Interviewer: The target is Enterocin A Immunity, from Lactococcus: MFKSKKNDEKKVEILNSIDKLLHQDVELTIDEKEILLKYKERIQNSKNIEFELIHLRNALLPFVISSKLSEPTLNFYKKIRCAVNTNCCR

The starting binder is a nanobody: QVQLVESGGGLVQAGGSLRLSCAASGRTEEIDAMGWFRQAPGKERDIVAAISIYDGFPYYADSVKGRFTISRDNAKNTVYLQMNSLKPEDTAVYYCNALEEDPNSSKLKKSWGQGTQVTVSS

Structure prediction before any mutation:
């Protein structure tokens, strides 16, 4: 009940963040666009987004560690890392 | 800061195996991911493998899938790269890397080891 309500709020926030990235002025790489579009659709259609967020983070990870993400997408990565689990600063 | 120390490199015949280790020390609780990169002479440093510290999920470059395995020993703050079925084209300096969050600025910071040479002879 509380978990479901929090999950719905998280879903809306994440989808809005993805839309903001897709419409940003900074040019996204082809890989960034493909990943963001794929997980926008999957998150939109999911009742429990936790697995989708974990998979999205994992899909972005190789580009983060290789310094191949735009700055806005890198900031989004940091945000979803903490949203998936409260361990991000522990 | 995080300090990284690689070990396990060396000379091996093609078809052989090596296991690289990367021991992390310092503020290891801030590490988000660790990985291995390699640089052959005259080439850029390329990603080989990475592992998410949170859930242990691995990433592998296409050229090493099925031959290399990245793993973590949580008790030792150490990441391993098991390299099997080695080929001469795997010859490179292998670097450990850690991605960490700076608690003061919320920036992601990367730390690098000194590198360890892997040479695969035919």
């Amino acid at each position: 009940m509380f978990k479901s309500k929090k999950n719905d709020e998280k879903k809306v926030e994440i989808l809005n963040s993805i839309d903001k990235l897709l419409h940003q002025d900074v040019e996204l790489t082809i890989d960034e666009k493909e990943i963001l579009l794929k997980y926008k659709e999957r998150i939109q259609n999911s009742k429990n987004i936790e697995f989708e967020l974990i998979h999205l983070r994992n899909a972005l990870l190789p580009f983060v560690i290789s310094s191949k993400l735009s700055e806005p997408t890198l900031n989004f990565y940091k945000k979803i890392r903490c949203a998936v689990n409260t361990n991000c600063c522990r | 800061q995080v300090q990284l120390v690689e070990s396990g490199g060396g000379l091996v015949q093609a078809g052989g195996s090596l296991r690289l280790s990367c021991a992390a020390s310092g503020r290891t609780e801030e590490i988000d991911a660790m990985g291995w990169f390699r640089q052959a002479p005259g080439k850029e440093r390329d990603i080989v493998a990475a592992i998410s510290i949170y859930d242990g999920f691995p990433y592998y470059a296409d050229s090493v899938k099925g031959r290399f395995t990245i793993s973590r020993d949580n008790a030792k703050n150490t990441v391993y790269l098991q390299m099997n079925s080695l080929k001469p084209e795997d010859t490179a300096v292998y670097y450990c890397n850690a991605l960490e969050e700076d608690p003061n600025s919320s920036k992601l910071k990367k730390s690098w080891g000194q590198g360890t040479q892997v040479t695969v002879s035919s």

Where do they meet?

Designer: On a mostly helical face of the target, where Leu61, Pro62, Val64 and Ile65 form a hydrophobic patch and Arg57, Lys78 and Arg81 supply positive charge. The nanobody uses all three CDR loops and part of its framework. Numbering is sequential along each chain, not by antibody convention. The structures and all effects on binding are a prediction model's guesses, presumably sensible, but unmeasured.

Interviewer: Call the best design so far the template. What does p.Tyr54Trp + p.Leu108Lys do to it?

Designer: Tyr54 in CDR2 touches target Asn85, while Leu108 in CDR3 lies against target Leu74, Tyr77 and Lys78. The pair is predicted to be damaging. Tryptophan adds contact with target Arg81, but lysine loses target Tyr77 and brings positive charge near that arginine. Repulsion is plausible, though neither swap is isolated.

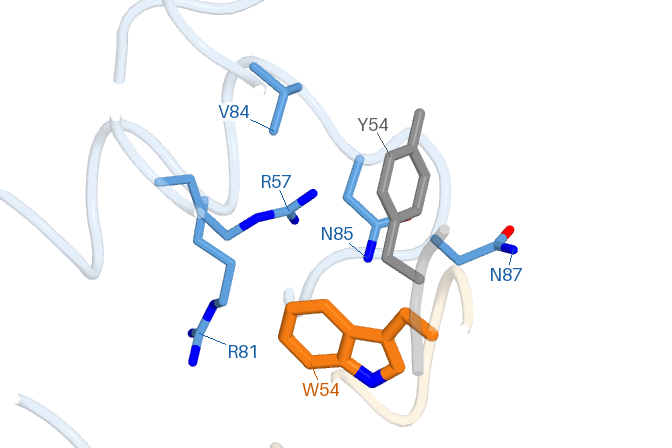
The p.Tyr54Trp swap, old side chain gray and new orange, with target residues including Arg81 and Asn85 in blue. Only one of the repeated predictions is pictured each time, with dashes for its possible hydrogen bonds; the text counts only contacts that most of the models share.

Interviewer: And p.Ser52Gln?

Designer: Ser52 in CDR2 only grazes target Arg57, Asn58 and Leu61. The swap is predicted to be tolerated, leaving the template unchanged. Glutamine hydrogen-bonds to the first two and rests against the third, but binder Ser106 loses its backbone bond to target Lys78, perhaps offsetting the gain.

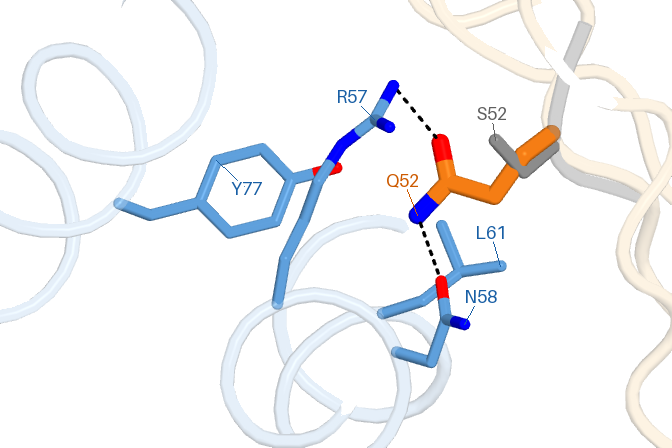
The p.Ser52Gln swap beside target Arg57, Asn58 and Leu61.

Interviewer: What about p.Lys110Thr?

Designer: Lys110 in CDR3 hydrogen-bonds to target Ser67. Replacing it is computed to be favorable, and this mutant becomes the template. Threonine hardly reaches target Ile65 and Ser67, but binder Asn97 gains a hydrogen bond to the backbone of target Ile65. A shorter side chain may let that neighbor settle in.

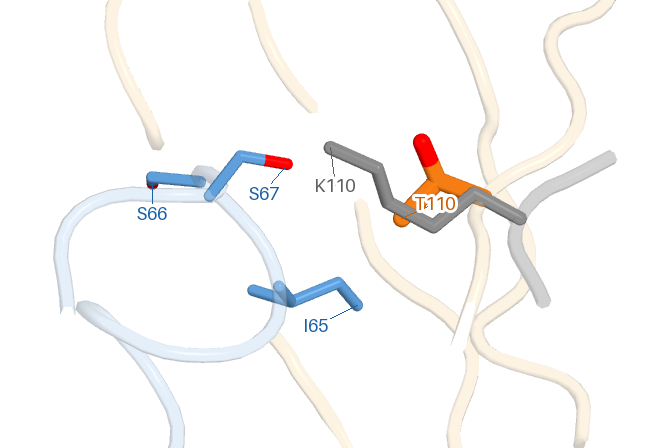
The p.Lys110Thr swap with target Ile65, Ser66 and Ser67.

Interviewer: How does p.Ser106Gly fare?

Designer: Ser106 in CDR3 makes a backbone hydrogen bond to target Lys78. The change is computed to be neutral and is not kept. Glycine makes the same bond, so the side chain seems dispensable.

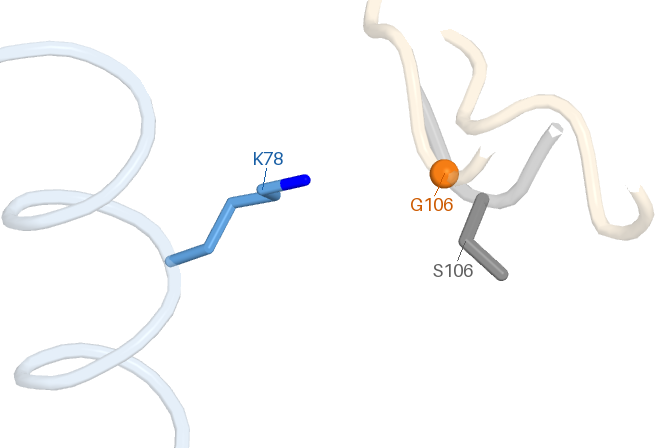
The p.Ser106Gly swap next to target Lys78.

Interviewer: What happens with p.Leu99Gln?

Designer: Leu99 in CDR3 sits against target Val64 and Ile65. This swap is predicted to be damaging. Glutamine keeps both contacts and bonds to the backbone of that isoleucine, but binder Asn97 loses its own bond there, and binder Leu108 leaves target Tyr77. A polar amide probably suits this hydrophobic spot less well.

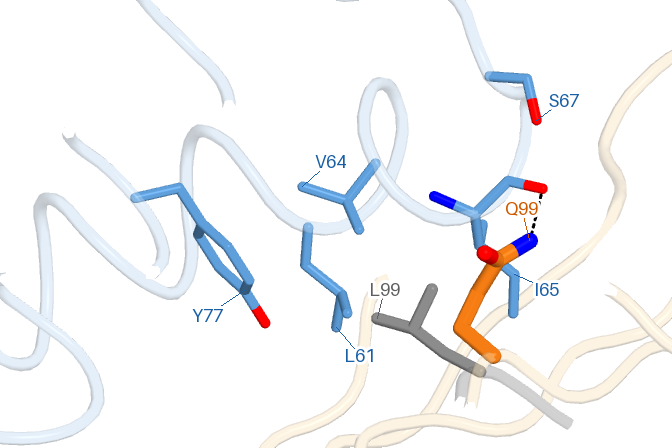
The p.Leu99Gln swap among target Val64, Ile65 and Tyr77.

Interviewer: And p.Ser52Asn + p.Lys107Gly?

Designer: Ser52 skims target Arg57 and Leu61, and Lys107 in CDR3 skims target Lys78. The mutant is predicted to be tolerated, without displacing the template. Both replacements remain just as marginal, which may be why little changes.

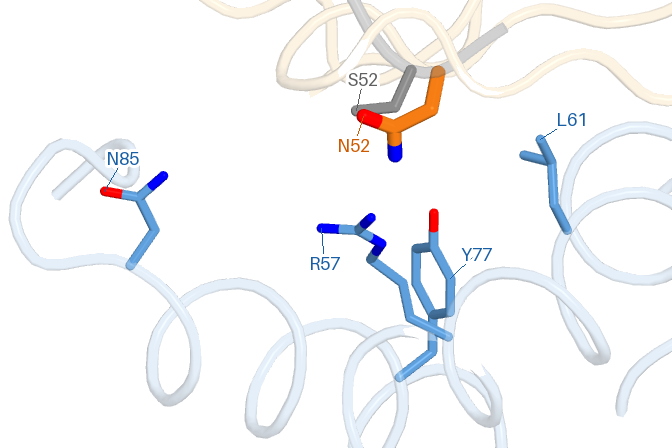
The p.Ser52Asn swap near target Arg57 and Leu61.

Interviewer: What comes of p.Phe57Tyr + p.Pro58Thr?

Designer: In CDR2, Phe57 leans on target Ile54 and Asn58, while Pro58 has no consistent partner. Together the swaps are predicted to be advantageous, and both enter the template. Tyrosine now lies against target Asn58 and Leu61, and threonine still makes no steady contact. The ring may fit better, or losing proline may relax the loop; the two effects cannot be separated.

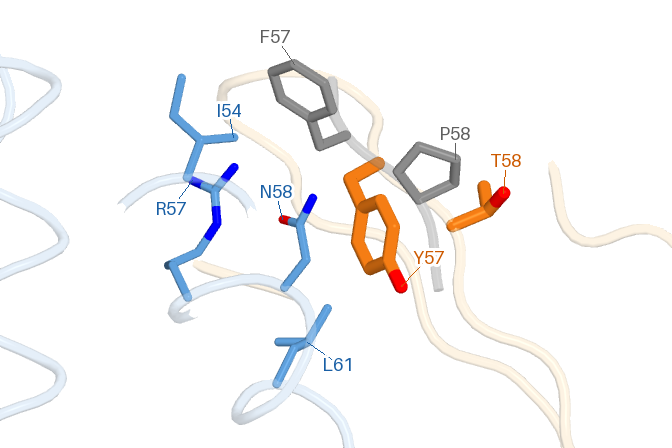
The p.Phe57Tyr + p.Pro58Thr swaps with target Ile54, Asn58 and Leu61.

Interviewer: How about p.Tyr57Asp + p.Leu108Val?

Designer: Tyr57 covers target Asn58 and Leu61, and Leu108 spans target Leu74, Tyr77 and Lys78. This mutant is computed to be strongly unfavorable. Aspartate hydrogen-bonds to target Asn58 but gives up Leu61, and valine reaches only target Leu74. Binder Asn97 also loses its backbone bond. Thinner hydrophobic contact in both loops is the likely cost.

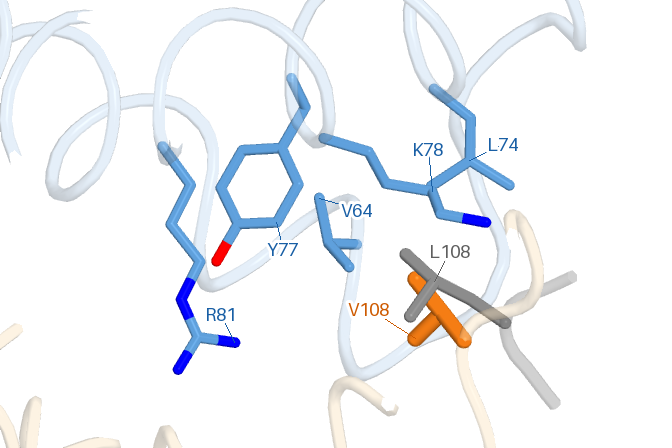
The p.Leu108Val swap facing target Leu74, Tyr77 and Lys78.

Interviewer: What does p.Asn97Lys do?

Designer: Asn97 in CDR3 touches target Ile65 and bonds to its backbone. Lysine is predicted to be tolerated, and the template stands. It preserves both interactions and adds a hydrogen bond to target Ser67, so it seems to fill the same role with no net benefit.

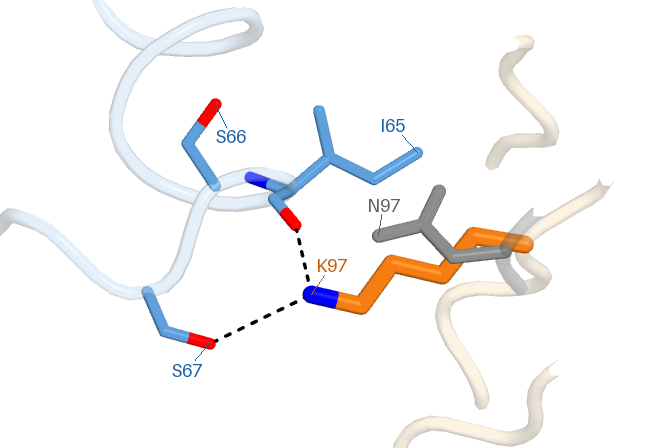
The p.Asn97Lys swap beside target Ile65, Ser66 and Ser67.

Interviewer: And p.Tyr54Ser + p.Tyr57Ala?

Designer: Tyr54 meets target Asn85, and Tyr57 meets target Asn58 and Leu61. The combination is predicted to be severely damaging. The small replacements scarcely reach those partners. Removing both rings presumably strips away much of CDR2's contact surface, though each one's share is unknown.

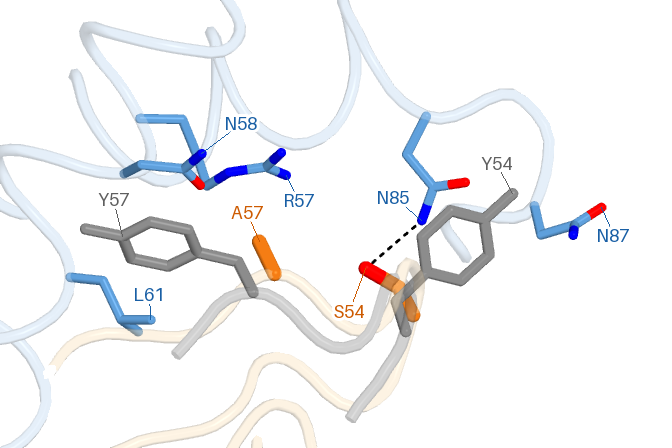
The p.Tyr54Ser + p.Tyr57Ala swaps with target Asn58, Leu61 and Asn85.

Interviewer: What about p.Tyr59Asn + p.Ser106Pro?

Designer: Tyr59 in CDR2 rests on target Pro62, and Ser106 has its backbone bond to target Lys78. The result is computed to be highly unfavorable. Both contacts survive, but binder Asn97 loses its bond to target Ile65, and binder Leu108 loses target Tyr77. Asparagine may cover the target's proline less well than a ring does, or the new proline may strain CDR3.

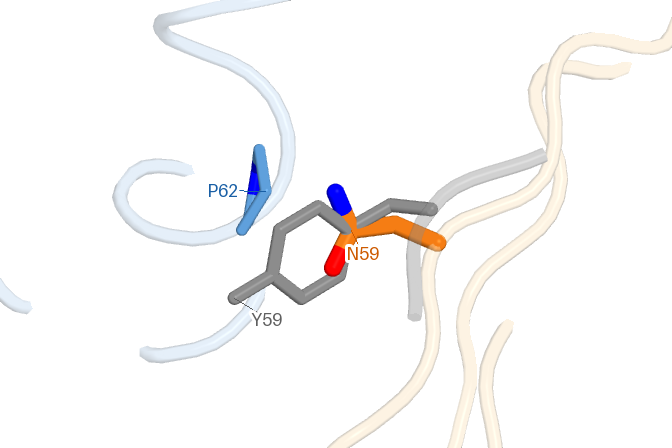
The p.Tyr59Asn swap against target Pro62.

Interviewer: How does p.Met34Tyr + p.Tyr57Gly turn out?

Designer: Met34 in CDR1 just brushes target Ile65, while Tyr57 lies on target Asn58 and Leu61. This pair is predicted to be damaging. Tyr34 gains no real contact, and glycine largely vacates the ring's place. Binder Asp32 also loses its hydrogen bond to target Tyr77, and binder Tyr54 leaves target Asn85. Either the missing ring or the added bulk could unsettle the loops.

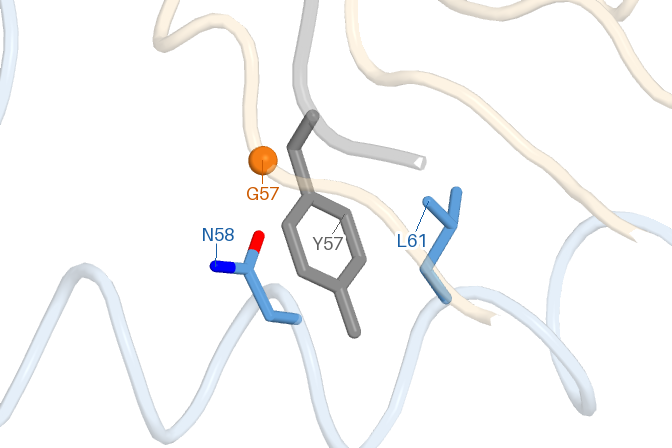
The p.Tyr57Gly swap near target Asn58 and Leu61.

Interviewer: And p.Ala50Pro?

Designer: Ala50 in CDR2 nestles against target Leu61 and Ile65. Proline there is computed to be unfavorable. It keeps both partners, and some contacts appear elsewhere, but binder Tyr57 loses target Leu61 and binder Asn97 loses its backbone bond. The rigid residue may shift how the binder sits on the patch.

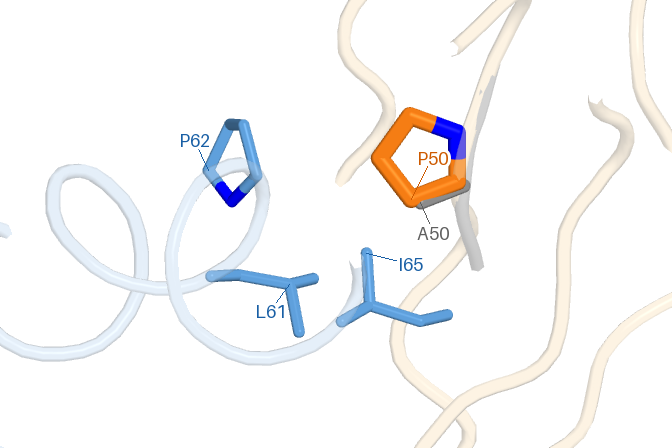
The p.Ala50Pro swap with target Leu61, Pro62 and Ile65.

Interviewer: What happens with p.Tyr54Arg?

Designer: Tyr54 contacts target Asn85. Arginine is predicted to be tolerated, though it is not carried forward. It reaches target Cys88 while placing its charge near target Arg81, so new contact and repulsion may roughly cancel.

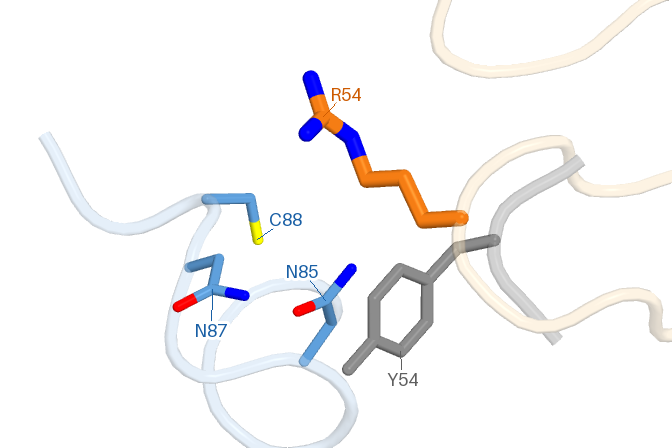
The p.Tyr54Arg swap beside target Asn85, Asn87 and Cys88.

Interviewer: How about p.Ala33Tyr?

Designer: Ala33 in CDR1 lies at the edge of contact with target Leu61 and Ile65. The swap is predicted to be severely damaging. The mutant cannot be placed reliably on the target, so there are no new contacts to interpret. Possibly the space is too tight for a ring.

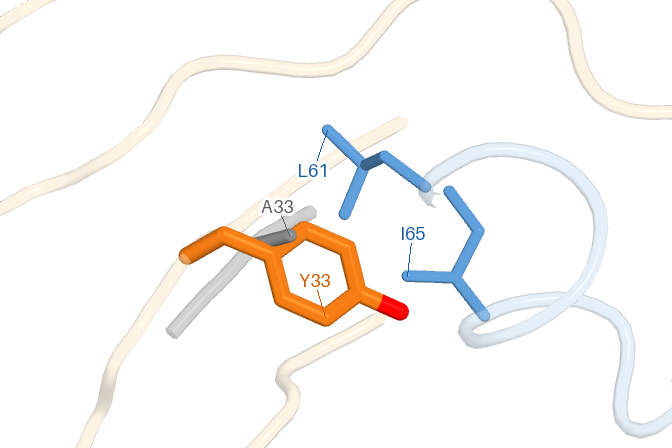
The p.Ala33Tyr swap with target Leu61 and Ile65.

Interviewer: And p.Tyr54Phe + p.Leu99Ser?

Designer: Tyr54 touches target Asn85, and Leu99 touches target Val64. The mutant is computed to be unfavorable. Phenylalanine adds target Arg81 and Cys88, but serine hardly reaches the hydrophobic patch. Binder Asn97 and Leu108 suffer the same losses as with p.Leu99Gln, which points toward the missing leucine without proving it.

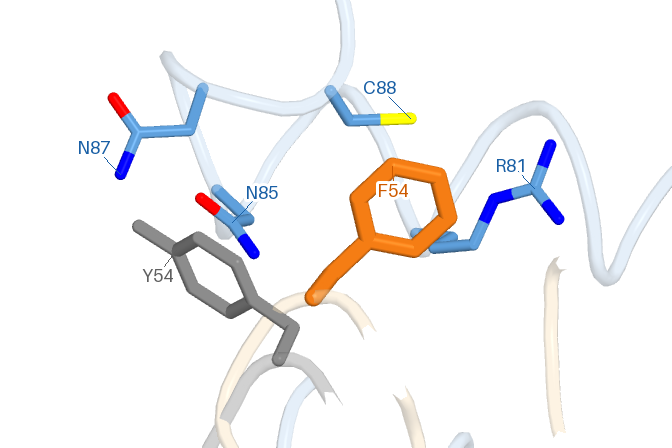
The p.Tyr54Phe swap among target Arg81, Asn85 and Cys88.

Interviewer: What does p.Lys107Ile do?

Designer: In the current template, Lys107 forms a salt bridge with target Glu71. The swap is computed to be neutral, so lysine stays. Isoleucine gives up the bridge and only brushes target Lys78, suggesting that this charge pair contributes little.

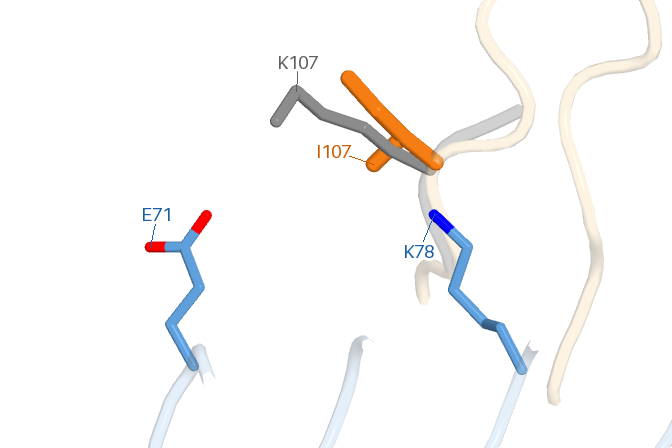
The p.Lys107Ile swap near target Glu71 and Lys78.

Interviewer: What about p.Ser52Val + p.Ser106Gly?

Designer: Ser52 grazes target Arg57 and Leu61, and Ser106 makes its backbone bond to target Lys78. The pair is predicted to be advantageous and joins the template. Valine fits against both of Ser52's neighbors, while glycine keeps the bond. Since p.Ser106Gly alone is neutral on an earlier template, valine is the likelier contributor. Its compact, nonpolar side chain may suit this spot better than glutamine or asparagine.

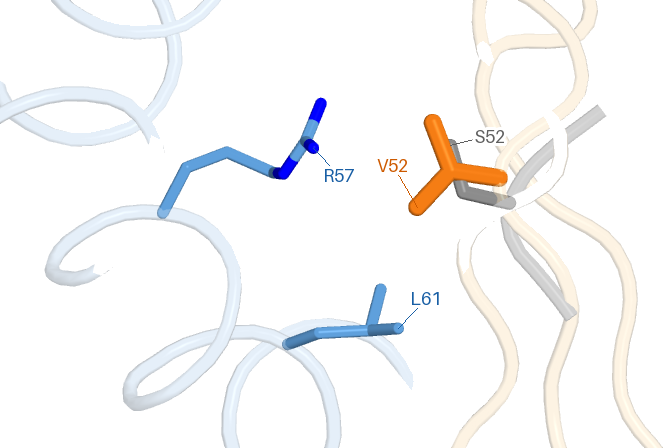
The p.Ser52Val swap against target Arg57 and Leu61.

Interviewer: Which design is best overall?

Designer: That mutant, which is predicted to be far more favorable than the start. It carries p.Ser52Val + p.Phe57Tyr + p.Pro58Thr + p.Ser106Gly + p.Lys110Thr: QVQLVESGGGLVQAGGSLRLSCAASGRTEEIDAMGWFRQAPGKERDIVAAIVIYDGYTYYADSVKGRFTISRDNAKNTVYLQMNSLKPEDTAVYYCNALEEDPNSGKLKTSWGQGTQVTVSS

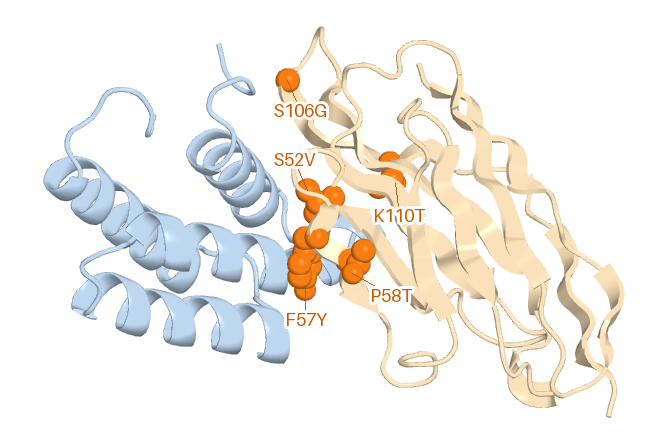
The whole final complex, target pale blue and binder pale orange, with side chains that differ from the start as orange spheres.

Interviewer: So what does this target want from a binder?

Designer: The predictions favor close, mostly nonpolar cover of its hydrophobic patch. Binder Ala50, Val52 and Tyr57 surround target Leu61, binder Ile47 and Tyr59 cover target Pro62, and binder Phe37 meets target Ile65. Leucine is favored at binder 99, against target Val64, and probably at 108, across target Leu74, Tyr77 and Lys78.

Around that core, binder Asp32, Asp55 and Glu101 pair with the target's positive charges, although no swap tests them. The predictions also favor a hydrogen-bond donor at binder 97 for the backbone of target Ile65, and threonine over lysine at binder 110. Binder positions 54 and 107 allow some variety.

They argue against bulk at binder 33, proline at 50, polar side chains at 99 and, judging from paired swaps, losing the rings at 57 and 59. An extra hydrogen bond alone does not ensure better predicted binding.